# Side-chain replacements in a minibinder against a dioxygenase beta subunit

The target was the aromatic-ring-hydroxylating dioxygenase subunit beta from Pseudomonadota.

Target sequence: MSDLQRRVEALYTNYNISLDDLALDNWVNLFAENCLYRIVSRENWEAELPLSTMMCDSKGMLVDRVKGIQQTMMFAPRYCRRFISSLQITEITHDSISTRSSFLCIQTLNDEPSEVAFCGAAHDRLVEIEGELRIRQRVCVLDTEMIPNSLIYPL

Starting binder sequence: MERFEVEGVPVALEVVFEQGDRDIARQTLHMPQGYAFQIEYKNAKDPEVQEAVRELLIAKARRYLRRQ

Computed backbone of the complex, before any changes:
Amino acid sequence: MSDLQRRVEALYTNYNISLDDLALDNWVNLFAENCLYRIVSRENWEAELPLSTMMCDSKGMLVDRVKGIQQTMMFAPRYCRRFISSLQITEITHDSISTRSSFLCIQTLNDEPSEVAFCGAAHDRLVEIEGELRIRQRVCVLDTEMIPNSLIYPL
Amino acid sequence: MERFEVEGVPVALEVVFEQGDRDIARQTLHMPQGYAFQIEYKNAKDPEVQEAVRELLIAKARRYLRRQ
Repeated sequence: MSDLQRRVEALYTNYNISLDDLALDNWVNLFAENCLYRIVSRENWEAELPLSTMMCDSKGMLVDRVKGIQQTMMFAPRYCRRFISSLQITEITHDSISTRSSFLCIQTLNDEPSEVAFCGAAHDRLVEIEGELRIRQRVCVLDTEMIPNSLIYPL
Repeated sequence: MERFEVEGVPVALEVVFEQGDRDIARQTLHMPQGYAFQIEYKNAKDPEVQEAVRELLIAKARRYLRRQ
């Protein structure tokens, strides 16, 4: 396993743990200052339509989203567990690393069975900033347009 | 929350504006049995943008229901 591959895998481990543990400030810090985060449907992705289920086009928007999530958690907690697989470095350029992965998110409400909430593929672009990998762009492509309830938490 | 019908099926439209100064909102069109379509968008204070997103969500619901 190359050193780059190990560093990329470590980024995604930190990503999932930060979200699963609701360490949302740590999650935001995994992004570059100028970044794009989108959740889109497969249909919109394949047709190249500019429609997003969730969209943050800067780190500032991610910070605002985190504040909203923290307020919602006080009144309606749920547990999310994220699984990543099929992680592949698809391109390396002089200034970025492109990846593709599959993801699965399980949600559990208090006193209810765990259920599959989201399934899809992520297309990411990573950059190195001050020796650390950061996310410049992440596009999560959901296999369906229909979501269970509202999509509040990042994937 | 606004309630109406698409293709004879009862739906509910929820509009939530994000706090802060980014002029961002989310519209969620709730279908029966807890499923939904959702779009987040900028320029949310513009009523033409609001109506366009509403129309897109209704179109998605209509297309889904007609495939059934």

Binding was never measured, and every structure and outcome described here is a computational prediction.

## Round 1: Q38F

Q38F was predicted to be severely damaging. Gln38, on the binder's fourth strand, had hydrogen-bonded to the backbone of target Thr53 and Leu151 while resting against both residues and Ile147. With phenylalanine, the binder could not be placed reliably on the target. A rigid aromatic ring may have been too bulky for this space. The starting sequence remained the working design.

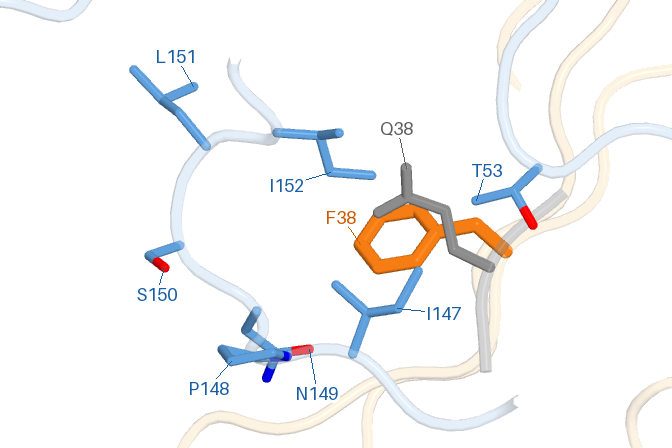
Q38F near target Thr53, Ile147 and Leu151, with the old side chain in gray, the new one in orange and target residues in blue. Dashes in these pictures mark polar contacts in a single prediction; the text goes by what most predictions agree on, which may be fewer bonds.

## Round 2: Q38M

Q38M was predicted to be tolerated, with no real gain. Methionine lost the hydrogen bonds but still lay against target Thr53, Ile147 and Leu151. Elsewhere, binder His30, Met31 and Tyr35 gained contacts with target Asn149, Met146 and Pro148, respectively. Set beside phenylalanine, this suggested that a slender, flexible shape mattered more here than hydrogen bonding. Gln38 was retained.

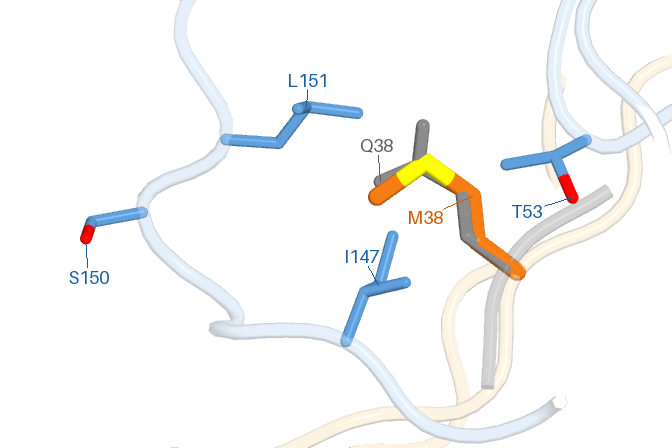
Q38M among target Thr53, Ile147, Ser150 and Leu151.

## Round 3: F37W/Q50R

The double replacement F37W/Q50R outperformed the working design in silico. On the binder's fourth strand, Trp37 met target Glu145 and Met146, as phenylalanine had. Position 50, in the binder's helix, made no lasting target contact before or after. The larger indole ring may have covered its partners more fully, but neither replacement was tested alone. Both were carried forward.

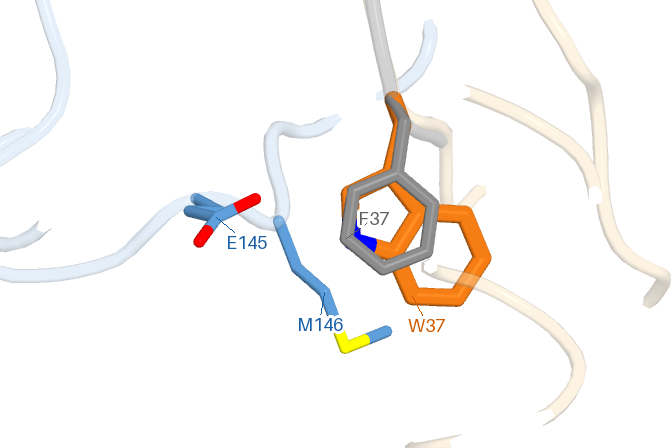
F37W beside target Glu145 and Met146.

## Round 4: I39Y

With I39Y, the binder was predicted to bind more tightly. Ile39, on its fourth strand, had only grazed target Ser52 and Thr53, whereas tyrosine reached target Leu51 and hydrogen-bonded to Glu145. A ring tipped with a hydroxyl plausibly suited this mix of nonpolar and charged neighbours.

Binder Lys60 also gained a salt bridge to target Glu43, although binder Arg22 lost contact with target Met61 and Asp64, and binder Glu40 with target Thr53. Tyr39 joined the working design.

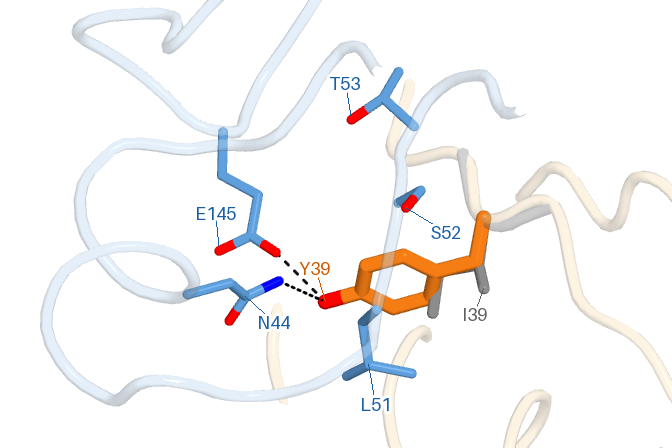
I39Y with target Leu51, Ser52, Thr53 and Glu145.

## Round 5: E40T

E40T made little difference in silico. Glu40, on the binder's fourth strand, had formed a salt bridge with target Arg65 and a hydrogen bond to the Met55 backbone. Threonine gave these up, bonded to the target's Thr53 backbone and sat against Met54 and Met55. The main-chain hydrogen bond to target Ser52 survived.

Among other shifts, binder Arg22 regained target Met61 and Asp64, while binder Leu56 lost target Leu51. Gains and losses may have cancelled, and Glu40 stayed.

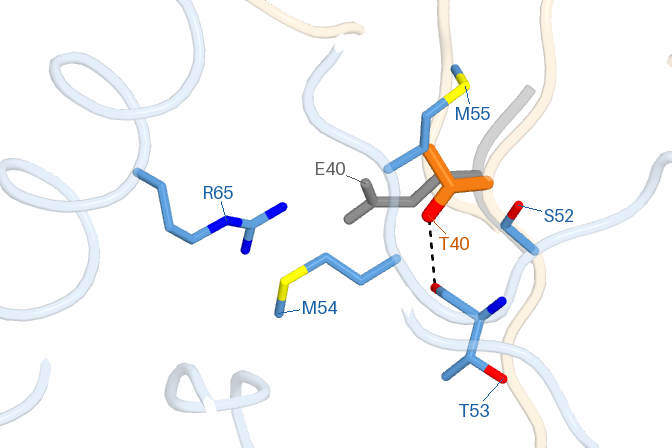
E40T alongside target Ser52 to Met55 and Arg65.

## Round 6: Y35R

Y35R was predicted to be advantageous. Both side chains at this fourth-strand position leaned on target Met146, and binder Gln38 picked up a contact with target Leu151. Arginine's long hydrocarbon stem can stand in for a ring against methionine, though the contacts did not clearly explain why it did better. Arg35 was adopted.

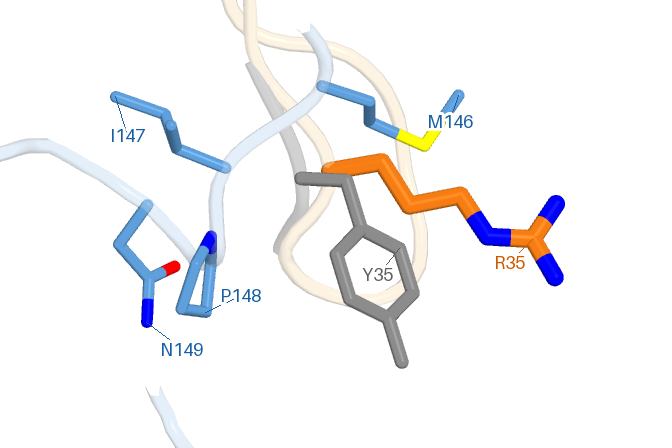
Y35R next to target Met146, Ile147, Pro148 and Asn149.

## Round 7: T28M

T28M underperformed in silico by a wide margin. Thr28, on the binder's third strand, had only brushed target Asn149 and Ser150, and the methionine variant yielded no dependable model of the complex. The longer side chain may have crowded that target loop, or the strand may have needed threonine, whose branched shape favors an extended backbone. Thr28 was kept.

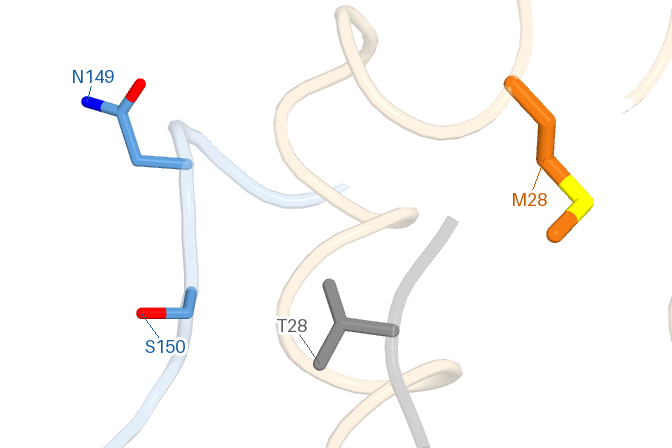
T28M near target Asn149 and Ser150, with the variant superimposed on the earlier design's pose.

## Round 8: R35V

The R35V variant was predicted to bind far more weakly. Valine still touched target Met146, and binder Ile24 even gained a contact with target Met55, so the contacts did not account for the drop. Since tyrosine and arginine had both served better, a short, branched side chain perhaps covered Met146 too poorly. The working design kept Arg35.

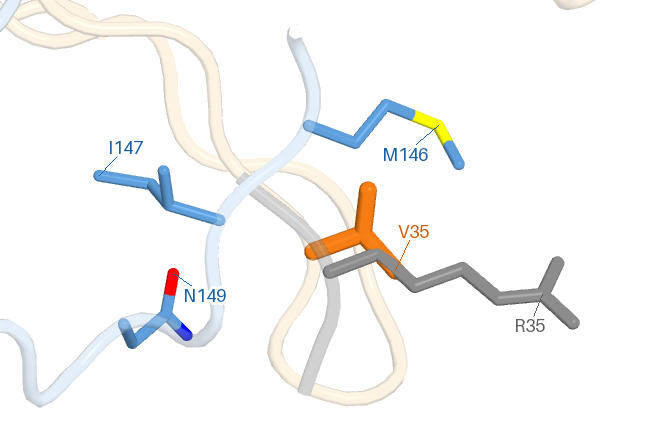
R35V with target Met146, Ile147 and Asn149.

## Round 9: E18R/A36F

Together, E18R/A36F were predicted to be highly damaging. Glu18, in a binder loop, had paired with target Arg65. Ala36, on the fourth strand, had made a main-chain hydrogen bond to target Ile147 and nestled against Asn149. No trustworthy binding geometry emerged for the variant. Repulsion between arginines and crowding by the new ring were both plausible, but their effects could not be separated. Neither replacement was kept.

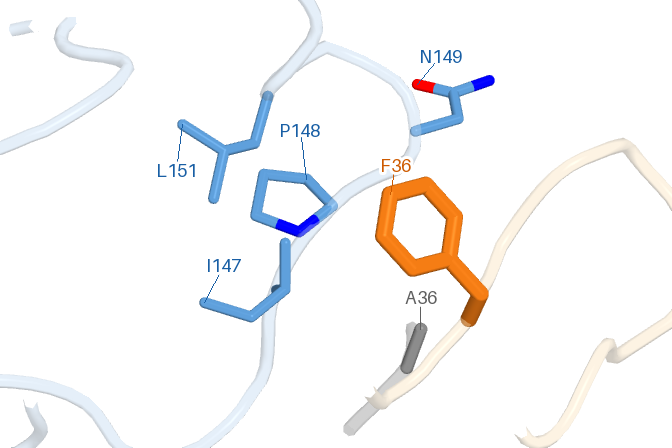
A36F among target Ile147, Pro148, Asn149 and Leu151.

## Round 10: K42M

K42M underperformed the working design in silico. Lys42, on the binder's fourth strand, had lain against target Met55 and formed a salt bridge with Asp57. Methionine preserved only the Met55 contact. This one replacement could not show whether the lost charge pair or something particular to methionine was responsible. Lys42 remained.

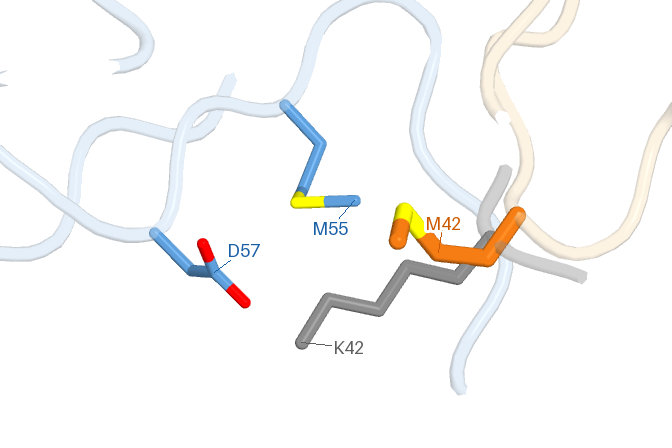
K42M beside target Met55 and Asp57.

## Round 11: E18D

Predicted binding was essentially unchanged by E18D. Aspartate carries the same charge as glutamate on a side chain one carbon shorter, and in this binder loop it no longer held target Arg65 or any other steady partner. That salt bridge therefore appeared dispensable. With nothing gained, Glu18 was left in place.

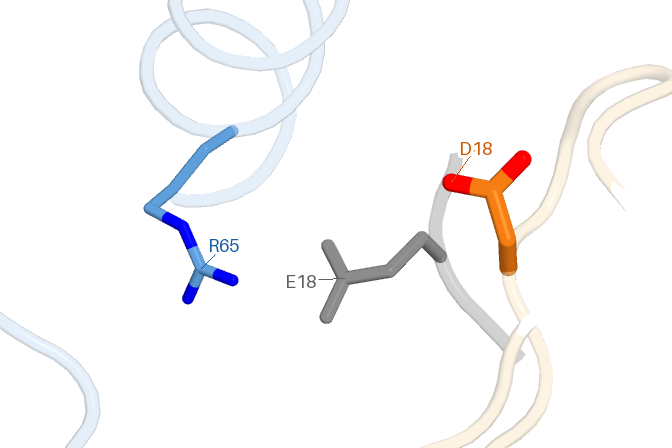
E18D and target Arg65.

## Round 12: K60L

Tighter binding was predicted for K60L. Lys60, in the binder's helix, had formed salt bridges with target Glu43 and Glu145. Leucine gave up both but still rested against Glu145. The hydrogen bonds from binder Gly34 to target Asn149 and from binder Tyr39 to target Glu145 also disappeared.

These losses did not explain an improvement. Exposed salt bridges often contribute little, and leucine may have stabilized the helix or its fit against the binder's sheet. Leu60 entered the working design.

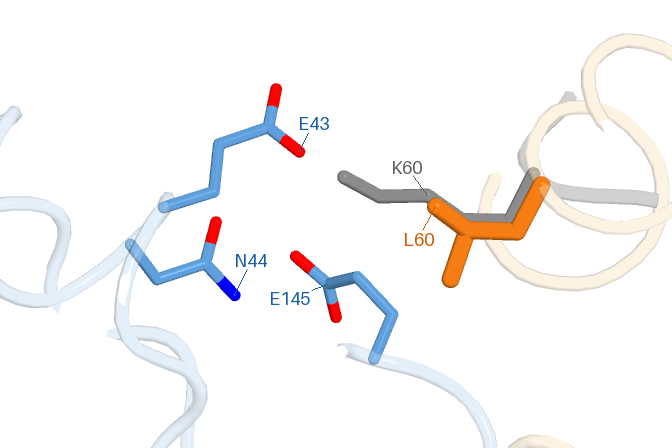
K60L near target Glu43, Asn44 and Glu145.

## Round 13: G34A/E40F

G34A/E40F underperformed drastically in silico. Gly34, in the binder loop before the fourth strand, had made only glancing contact with target Ile147 and Pro148, while binder Glu40 had engaged target Ser52 through Met55 and Arg65. The variant found no convincing position on the target. Alanine could have strained the loop, and phenylalanine could have crowded a site that had accepted the smaller, polar threonine. The blame could not be assigned, and both were discarded.

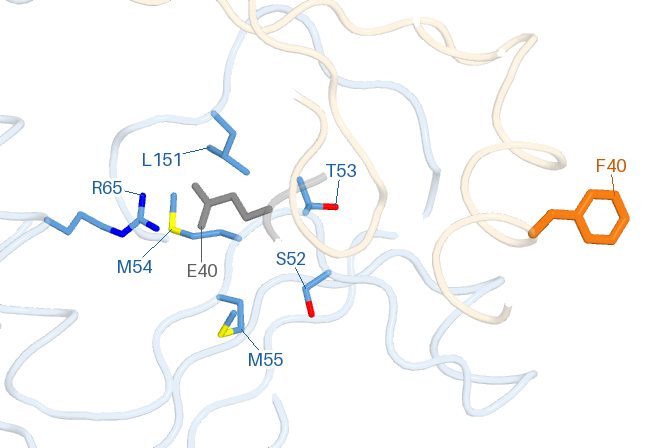
E40F near target Ser52 to Met55, Arg65 and Leu151, with the variant overlaid on the earlier design's pose.

## Round 14: A36L

Much weaker binding was predicted for A36L. Leucine kept the main-chain hydrogen bond to target Ile147 and the contact with Asn149, and it also pressed against Ile147 and Ser150. However, binder Gln38 lost its own contact with target Ile147. The extra bulk probably disturbed the close fit of the fourth strand against the target loop, so touching more residues brought no benefit. Ala36 was retained.

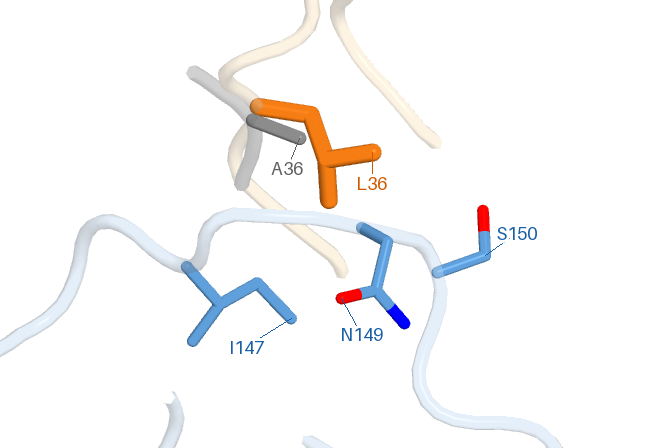
A36L against target Ile147, Asn149 and Ser150.

## Round 15: K42L

K42L was predicted to be tolerated, performing about as well as the working design. Like methionine, leucine kept the contact with target Met55 and lost the salt bridge to Asp57. Binder Arg22 also let go of target Gly60 as a packing partner and lost its salt bridge to Asp64. Losing the Asp57 pairing was thus unlikely to be the whole reason that methionine had fared worse. Lys42 stayed.

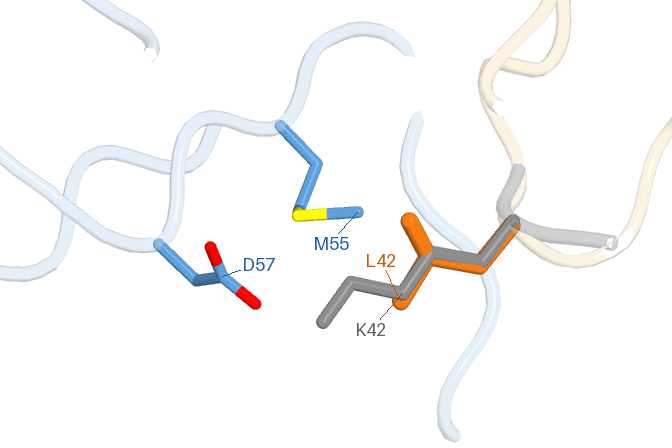
K42L with target Met55 and Asp57.

## Round 16: Y39I

The reversion Y39I was predicted to be strongly damaging. Binder Tyr39 had lain against target Leu51, whereas isoleucine again only skimmed target Ser52 and Thr53. The tyrosine's hydrogen bond to target Glu145 had already vanished in round 12, so its value here probably came from the size and reach of the ring. Tyr39 was kept.

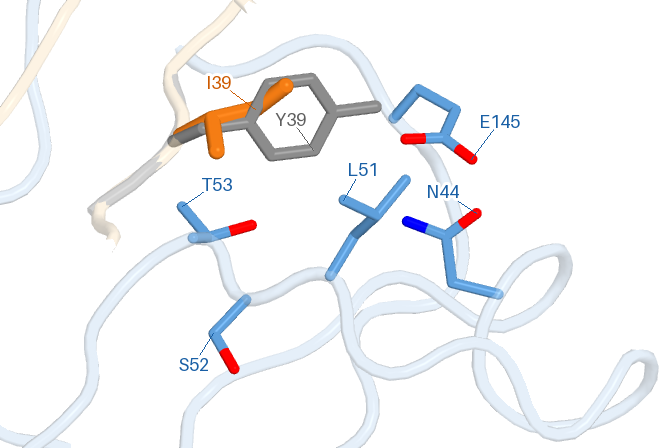
Y39I near target Leu51, Ser52, Thr53 and Glu145.

## Round 17: R22K

R22K came out level with the working design in silico. Arg22, in a binder loop, had touched target Gly60, Met61 and Asp64, with a hydrogen bond to the Gly60 backbone and a salt bridge to Asp64. Lysine held none of these, and the pairing of binder Glu18 with target Arg65 also lapsed. These loop contacts with the target helix apparently contributed little. Arg22 remained.

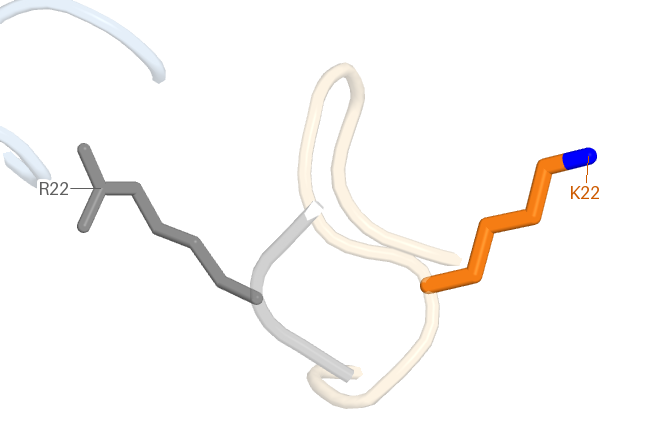
R22K, with the old binder superimposed on the new pose and no target residue near enough to be drawn.

## Round 18: G34A

On its own, G34A was predicted to be severely damaging. Although binder Gly34 had hardly met target Ile147 and Pro148, adding a methyl group left the complex without a reliable arrangement. The loop may have required backbone angles that favor glycine, or simply had no spare room. This replacement was enough to reproduce the failure in round 13, leaving the effect of E40F unknown. Gly34 was preserved.

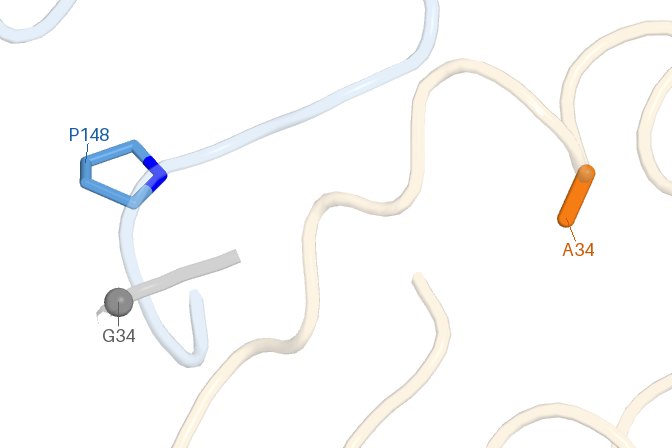
G34A near target Pro148, with the variant placed on the earlier design's pose.

## Round 19: K42D

The charge reversal K42D was predicted to be roughly neutral. Aspartate lost the salt bridge to target Asp57 and scarcely reached Met55. Binder Arg22 switched its salt bridge from target Asp64 to Asp57 and stopped resting on Gly60, while binder Ala36 gained a contact with target Ile147. These shifts may have compensated, and a positive charge at position 42 again seemed unnecessary. The replacement was not adopted.

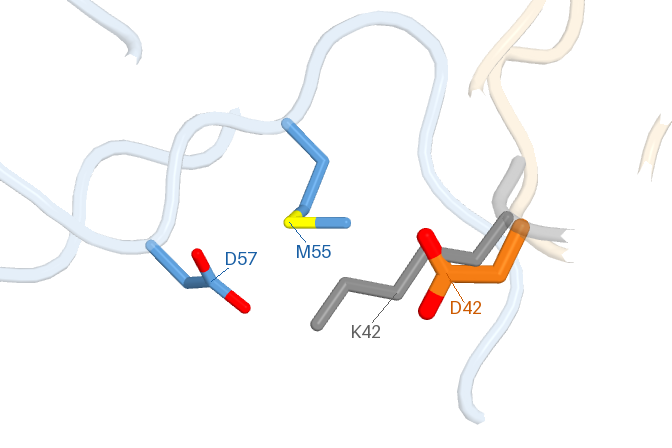
K42D next to target Met55 and Asp57.

## The final design: Y35R/F37W/I39Y/Q50R/K60L

The best design was the one reached in round 12. It far outperformed the starting binder in silico, and its interface was modelled with confidence.

Final binder sequence: MERFEVEGVPVALEVVFEQGDRDIARQTLHMPQGRAWQYEYKNAKDPEVREAVRELLIALARRYLRRQ

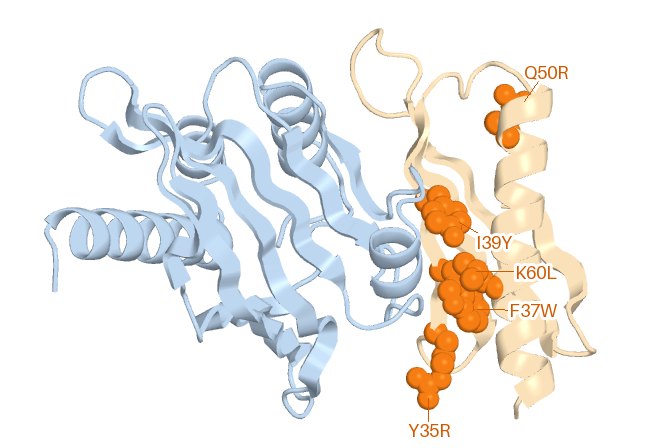
The whole final complex, with the target in pale blue, the binder in pale orange and the side chains that differ from the start as orange spheres.

## What this target wants from a binder

The predictions favored an interface carried by the binder's fourth strand, with main-chain hydrogen bonds from binder positions 36 and 40 to target Ile147 and Ser52. Large side chains suited the alternating positions 35, 37 and 39: arginine against target Met146, tryptophan against Glu145 and Met146, and tyrosine against Leu51. The evidence for Trp37 was shared with Arg50. In the binder's helix, leucine was preferred to lysine at position 60, despite the acidic target residues nearby.

Other binder positions seemed to call for restraint: glycine at 34, alanine at 36, threonine rather than methionine at 28, and a flexible glutamine or methionine at 38. Position 40 accepted glutamate or threonine. Salt bridges from binder positions 18, 22, 40 and 42 could each be lost at little predicted cost, although methionine at 42 was unfavorable.

The changes to avoid, by these predictions, were added bulk at binder positions 28, 34 and 36, phenylalanine at 38, and smaller, branched side chains at 35 and 39. Overall, the models favored a close fit of shapes over additional charge pairs.